# Editing a nanobody against a Blautia barstar domain protein

The target was a barstar (barnase inhibitor) domain-containing protein from Blautia.

Target sequence: MQEVYVNGEEFDKAEDVWEYLKEELGLEAGDVGGLYDALTELSDDTKITIDMSQVADDDLLDAMEHMVEVMEEAAGESDYLEVVCIE

Starting nanobody, numbered sequentially along the chain: QVQLVETGGGLVQAGGSLRLSCAASGSGVFLLPMGWFRQAPGKEREFVATISVLGRRIYYADSVKGRFTISRDNGKNMVYLQMHSLKPEDTAIYYCAATEGPPSSDEEEYDYWGQGTQVTVSS

Predicted structure:
């Protein structure tokens, strides 16, 4: 079981979240296509928790909501992926 | 390469209804928030509606709220604009757009654009 926790409070801007995701998930590209491709190619059970409950910056919140929707699209295509969103 | 093609425009009587379609193609297009904009003759292009990837966030311009409905079908890579209670002031070229970023009312945030489809509402 691979577990990834993304606490939005720890980041100042979307770019920082992308760098974190690239490292944690081994993304080829730090964008929605790269994220989707990596998540749909998973072969080990993976749980990603996205905590947006303490994000004050509206631009960062918007970017993280977009990432979550992409992750949920990927979860619809994979039995290995669980996505949990804390708002 | 993302490509967007609008269809469904035409001539309609005031008070009538029309449904616009946007066919999207290209790798990963179903991962992009989408929007509709319109441009009347001699006016600046203006925001109409936007929808997030899963439809959890939808925004409308005040001038169309309650009359227009944006929706999407990611399985078919389609975005729709259902228009009801049409008025002559709705006459415009309607453009479908997609963004690499979050859904937005600012046209500057949109990266990909269709060619537009003409909607003409007669009184």
């Amino acid at each position: 079981m691979q577990e990834v926790y993304v606490n939005g409070e720890e980041f100042d801007k979307a770019e920082d979240v992308w760098e974190y995701l690239k490292e944690e998930l081994g993304l080829e590209a730090g964008d929605v296509g790269g994220l989707y491709d990596a998540l749909t190619e998973l072969s080990d059970d993976t749980k990603i928790t996205i905590d947006m409950s303490q994000v004050a910056d509206d631009d960062l919140l918007d970017a993280m909501e977009h990432m979550v929707e992409v992750m949920e699209e990927a979860a619809g295509e994979s039995d290995y992926l669980e996505v949990v969103c804390i708002e | 390469q993302v490509q967007l093609v609008e269809t469904g425009g035409g001539l309609v009587q005031a008070g009538g209804s029309l449904r616009l379609s946007c066919a999207a193609s290209g790798s990963g297009v179903f991962l992009l928030p989408m929007g509709w904009f319109r441009q009347a003759p001699g006016k600046e292009r203006e925001f109409v509606a936007t929808i997030s990837v899963l439809g959890r966030r939808i925004y409308y311009a005040d001038s169309v709220k309650g009359r227009f409905t944006i929706s999407r079908d990611n399985g078919k890579n389609m975005v729709y604009l259902q228009m009801h209670s049409l008025k002559p002031e709705d006459t415009a070229i309607y453009y479908c757009a997609a963004t690499e970023g979050p859904p937005s009312s600012d046209e500057e945030e949109y990266d990909y654009w269709g060619q537009g489809t003409q909607v003409t509402v007669s009184s």

All structures and outcomes here were predicted by computer, and none was tested experimentally.

## Design 1: L31F/S52T/L54V/R57K

For L31F/S52T/L54V/R57K, the predicted call was far worse binding than the parent, the best design so far. No reliable binding arrangement emerged. In the parent's CDR1, L31 lay against target V32, Y36 and V70. In CDR2, S52 and the L54 backbone hydrogen-bonded to target E69, while R57 formed a salt bridge with target E65. Although conservative, the edits all altered contact residues, and none could be blamed individually.

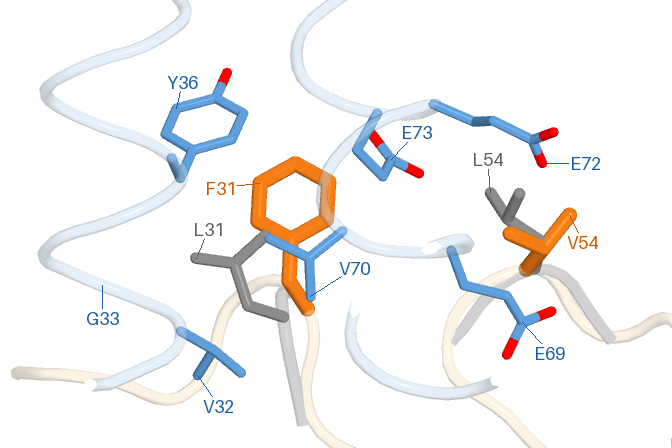
L31F and L54V overlaid on the parent's pose near target V32, Y36 and E69, with old side chains gray, new ones orange and target residues blue. Only one of the repeated predictions is pictured each time, with dashes for its possible hydrogen bonds; the text goes by what most predictions agree on, which may be fewer bonds.

## Design 2: L54I

The predicted affinity conferred by L54I trailed far behind the parent's. Leucine had touched target E69 through both side chain and backbone, whereas the isoleucine variant found no dependable placement. Isoleucine branches closer to the backbone, which may have disturbed that fit.

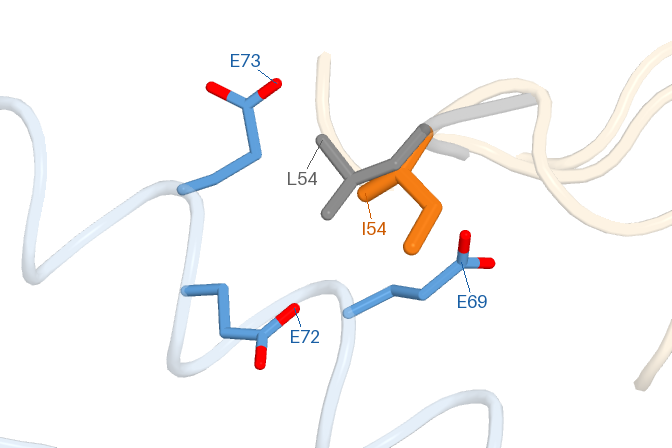
L54I overlaid on the parent's pose beside target E69, E72 and E73.

## Design 3: G101W

Under G101W, the modelled interface became stronger, and this design became the parent. The CDR3 tryptophan only grazed target H66, as glycine had, but its neighbors engaged that histidine: E100 through a backbone hydrogen bond and P102 through packing. R57 also settled against target E65. Meanwhile, L31 lost its contacts with target H66 and V70, and V53 its packing against target E69. The benefit was probably indirect, perhaps from restricting a flexible loop.

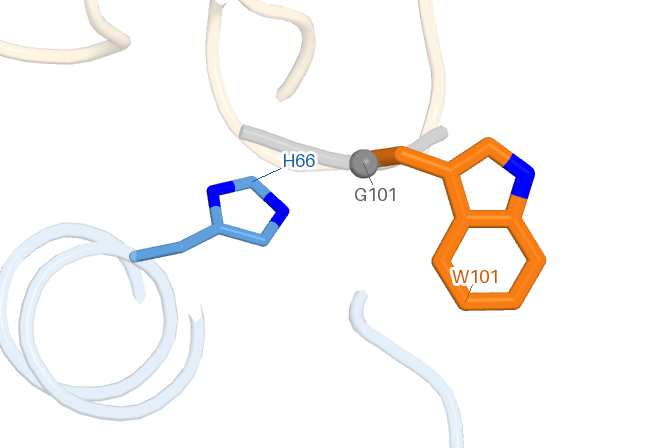
G101W beside target H66.

## Design 4: F30I/P33Y/S52G/R57Q

Given F30I/P33Y/S52G/R57Q, the binder was expected to bind far worse, and it could not be positioned with confidence. In the parent, F30 rested on target Y36 and E73, P33 on target H66, and S52 bonded to target E69. R57 now paired with target E65 and E87. The edits removed an aromatic ring, a rigid proline, a hydroxyl and a charge together, leaving their separate costs unknown.

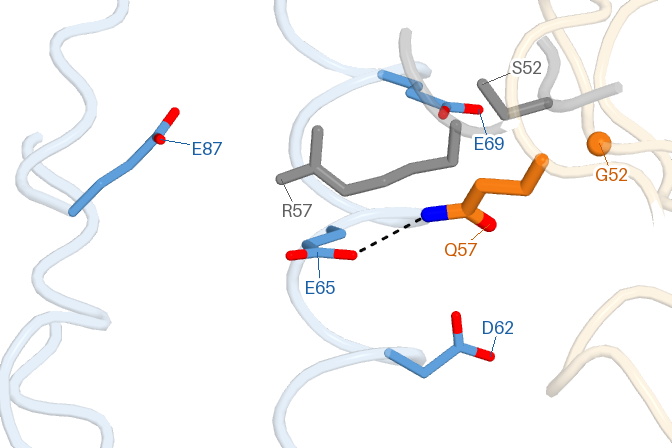
R57Q and S52G near target D62, E65, E69 and E87.

## Design 5: L31F/V53P/L54N/G55M

Against the parent, L31F/V53P/L54N/G55M likely lost heavily on binding. No trustworthy complex was obtained. L31 had contacted target V32, Y36 and E73, and the backbones of V53 and L54 had hydrogen-bonded to target E69. Proline lacks an amide hydrogen and so could have broken one such bond, although the other edits may also have contributed.

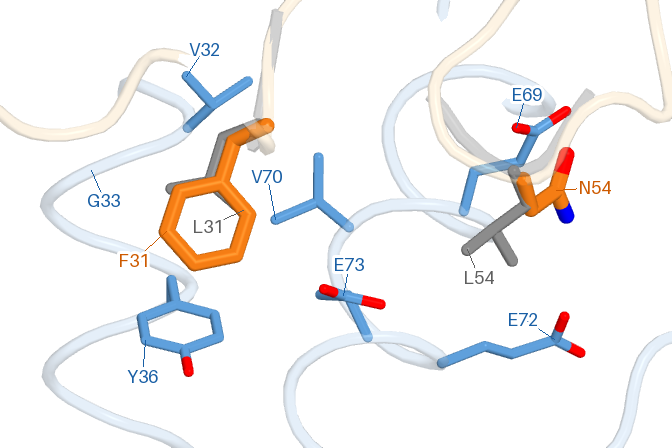
L31F and L54N overlaid on the parent's pose near target V32, Y36, E69 and E73.

## Design 6: G55I

G55I likely disfavored complex formation strongly, leaving the binder's placement uncertain. G55 had only brushed target E69, so lost contacts did not explain the result. Glycine permits backbone angles that isoleucine resists, and the CDR2 turn may have depended on them.

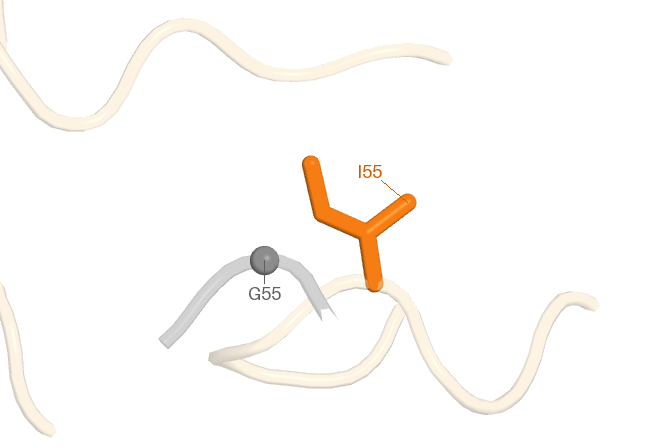
G55I, with no target residue close enough to be drawn.

## Design 7: R57I

For R57I, the computed verdict was far worse binding. Arginine had lain along target E65 and formed salt bridges with it and target E87. The isoleucine variant had no settled binding mode, plausibly because a short, nonpolar side chain could not pair with either carboxylate.

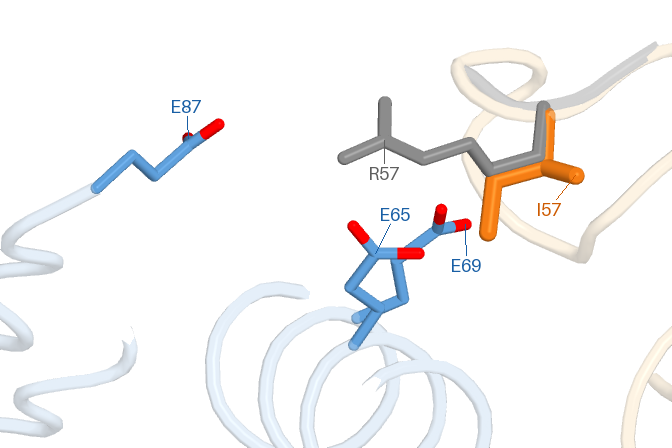
R57I overlaid on the parent's pose near target E65, E69 and E87.

## Design 8: S52P

The affinity predicted with S52P fell well below the parent's, and no convincing arrangement appeared. Proline could not donate serine's hydrogen bond to target E69, and its ring may also have distorted the start of CDR2.

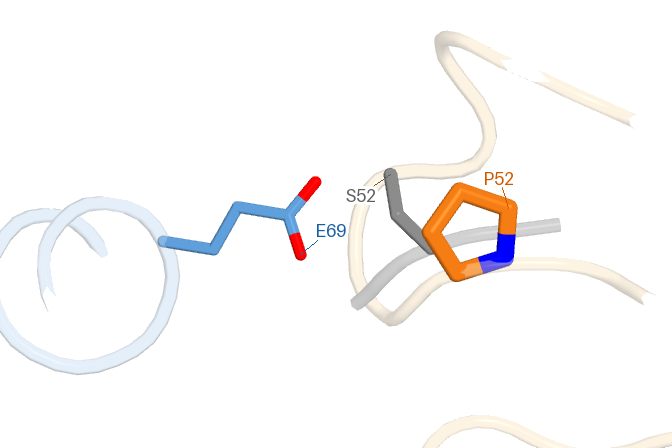
S52P beside target E69.

## Design 9: S52N/V53K/L54Y/R56H

Under S52N/V53K/L54Y/R56H, the interface was predicted to become much weaker. All four original residues had contacted target E69, and R56 had also formed a salt bridge with target E72. The variant could not be placed reliably. Its new lysine evidently did not compensate for reshaping this cluster and exchanging arginine for a mostly neutral histidine, though no edit was isolated.

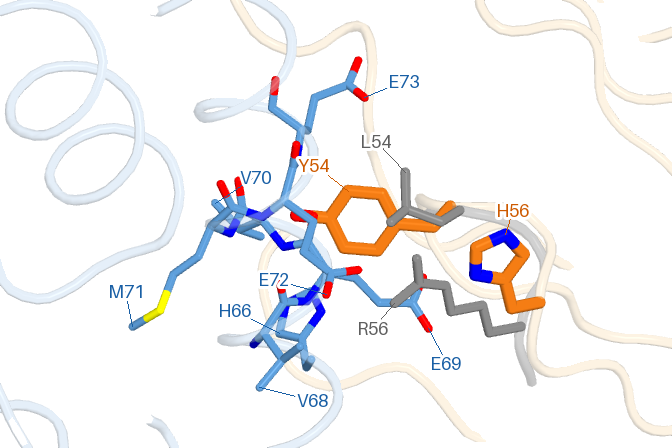
R56H and L54Y overlaid on the parent's pose near target H66, E69, E72 and E73.

## Design 10: L54M

With L54M, the binder was expected to bind far less well. Leucine had fitted against target E69 and E73, but methionine yielded no credible complex. Together with L54I, this suggested that hydrophobicity and similar size were not enough here.

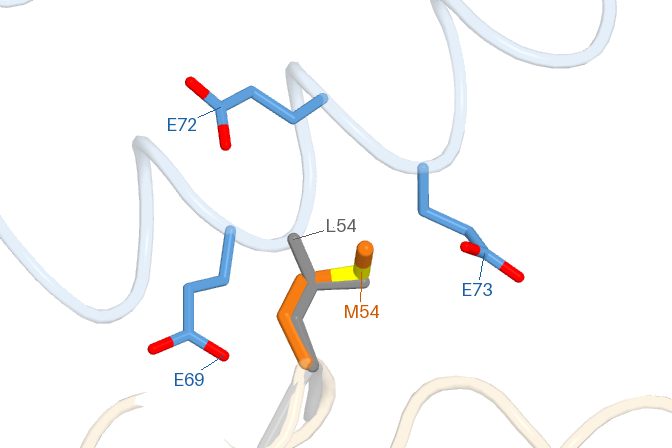
L54M overlaid on the parent's pose beside target E69, E72 and E73.

## Design 11: R57Q

Compared with the parent, R57Q likely lost by a wide margin on binding, and its orientation remained unresolved. Glutamine can hydrogen-bond but cannot replace the salt bridges to target E65 and E87. This edit alone was therefore sufficient to produce a setback like that of design 4.

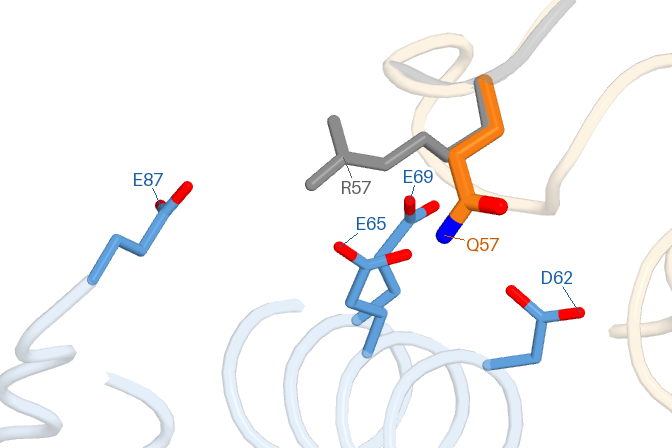
R57Q overlaid on the parent's pose near target D62, E65, E69 and E87.

## Design 12: G28E

G28E likely favored complex formation, and it was carried forward. Glycine at this CDR1 position had made no consistent target contact. The glutamate sat near target D37, a like charge that would ordinarily repel it, so the contacts did not account for the gain.

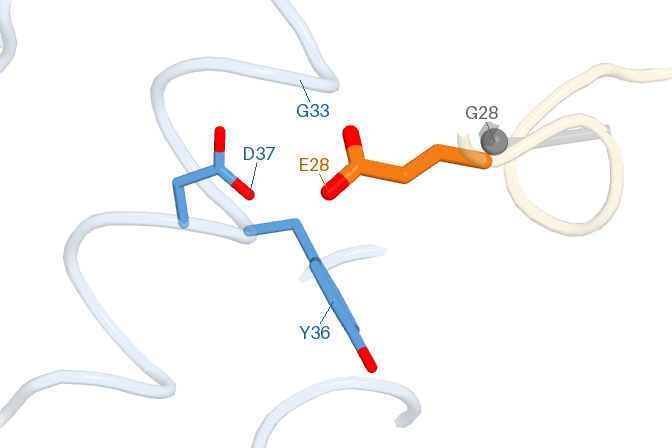
G28E near target G33, Y36 and D37.

## Design 13: L32F/L54R/W101F/E108S

For L32F/L54R/W101F/E108S, the predicted call was better binding, making this the new parent. R54 kept the backbone bond to target E69, lay against target E69, E72 and E73, and added salt bridges to the last two. F32 reached target V32, which leucine had not steadily touched. F101 still only skimmed target H66, and position 108 in CDR3 remained out of contact.

Nearby, V53 gained packing against target E73, and R56 gained a backbone bond to target E69 and a salt bridge to target E87. F30 lost target E73, and R57 its packing against target E65. Better charge complementarity was a plausible explanation, but the four edits shared the credit.

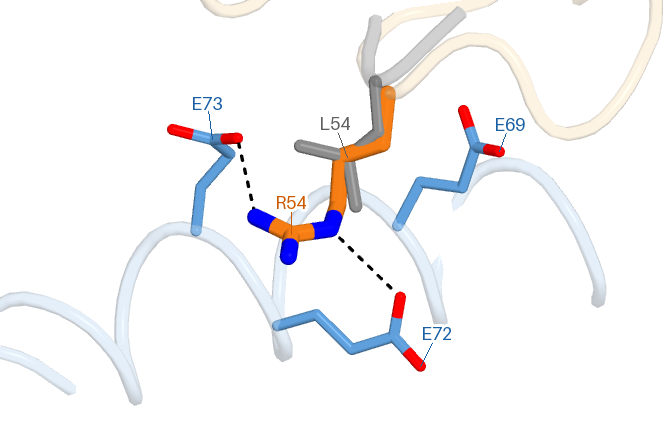
L54R beside target E69, E72 and E73.

## Design 14: R54E

The computed affinity conferred by R54E lagged far behind the parent's, with no well-defined complex. The edit put a carboxylate where arginine had paired with target E72 and E73, presumably turning attraction into repulsion. This supported a role for charge without showing how much L54R had contributed earlier.

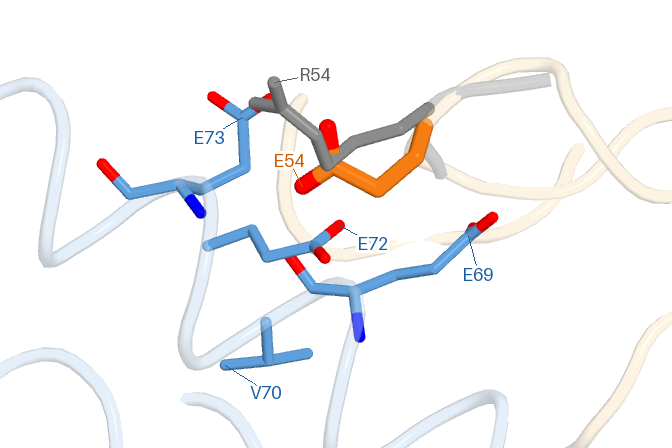
R54E overlaid on the parent's pose near target E69, V70, E72 and E73.

## Design 15: L31M

Under L31M, the modelled interface became far weaker. Methionine retained the contact with target Y36 but lost those with target V32 and E73, while V53 regained packing against target E69. Leucine's branched shape apparently filled this site better than a flexible, linear side chain.

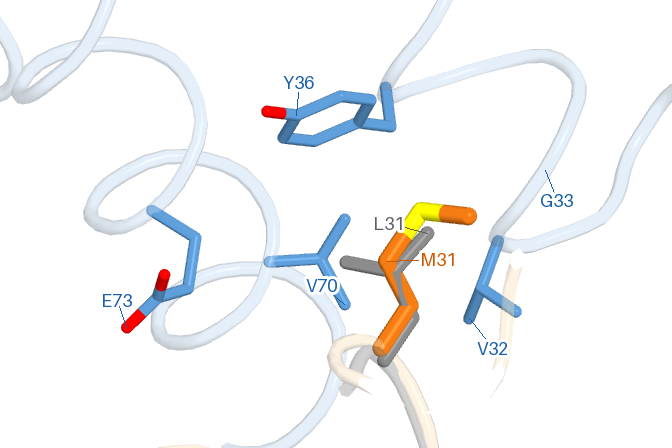
L31M near target V32, Y36, V70 and E73.

## Design 16: R57E

Given R57E, the binder was predicted to bind much worse. The salt bridge to target E65 gave way to a glutamate close to the like charges of target D62 and E65, and V53 shifted its packing from target E73 to E69. Alongside R57I and R57Q, this pointed to a need for positive charge here.

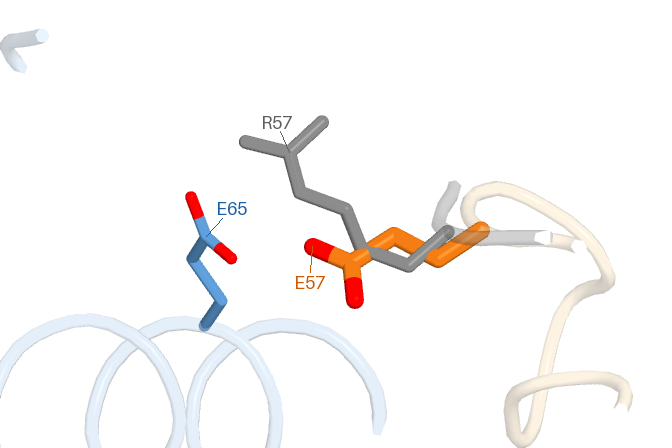
R57E beside target E65.

## Design 17: E28L/P33D/S52T/R57M

Against the parent, E28L/P33D/S52T/R57M likely lost badly on binding and gave no reliable structure for the complex. E28L removed the like charge near target D37, but the other edits changed residues that contacted target H66, E69 and E65, respectively. Losing R57 was a reasonable suspect, though it was not isolated here.

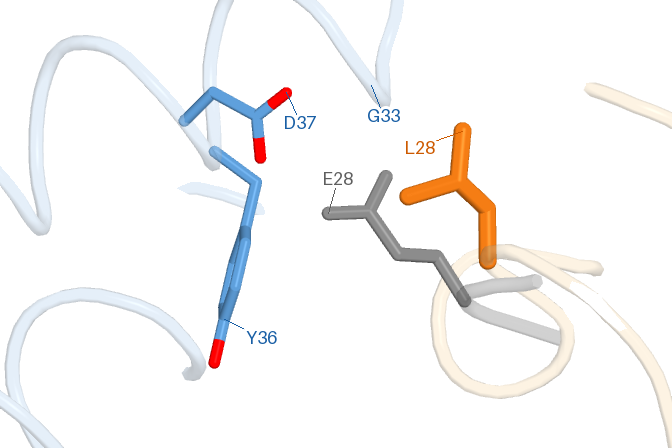
E28L overlaid on the parent's pose near target G33, Y36 and D37.

## What the target wanted from a binder

Design 13 was the best overall, with a confidently modelled interface and predicted binding far better than the start. Its net edits were G28E/L32F/L54R/G101F/E108S.

Final sequence: QVQLVETGGGLVQAGGSLRLSCAASGSEVFLFPMGWFRQAPGKEREFVATISVRGRRIYYADSVKGRFTISRDNGKNMVYLQMHSLKPEDTAIYYCAATEFPPSSDESEYDYWGQGTQVTVSS

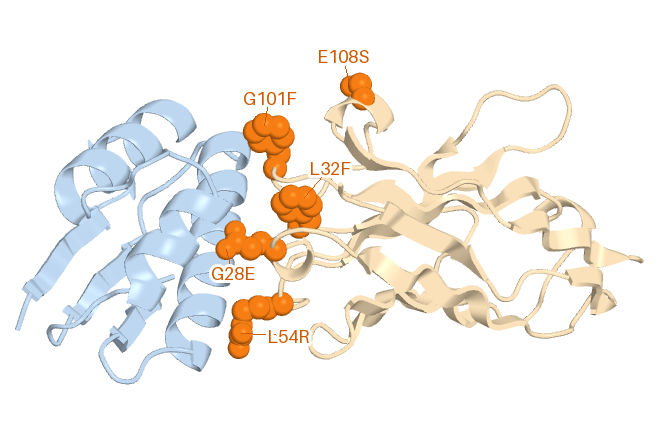
The final complex, with the target pale blue, the binder pale orange and side chains that differ from the start shown as orange spheres.

The predictions favored an arginine-rich CDR2 facing the target's acidic helix: R54 against E72 and E73, R56 against E72 and the terminal E87, and R57 against E65. Target E69 anchored the loop through hydrogen bonds to the small, polar S52 and the backbones of binder residues 53, 54 and 56. Glycine was preferred to isoleucine at 55.

In CDR1, the favored design presented hydrophobic F30, L31 and F32 to target V32 and Y36, with leucine preferred to methionine at 31. Binder P33, P102 and the E100 backbone engaged target H66. An aromatic residue at 101 and glutamate at 28 were also favored, although their own contacts did not explain why.

The predictions argued against glutamate at 54 or 57, uncharged replacements for R57, and proline at 52. Even mild hydrophobic swaps at 31 and 54 were costly, so chemical similarity was a poor guide at these positions.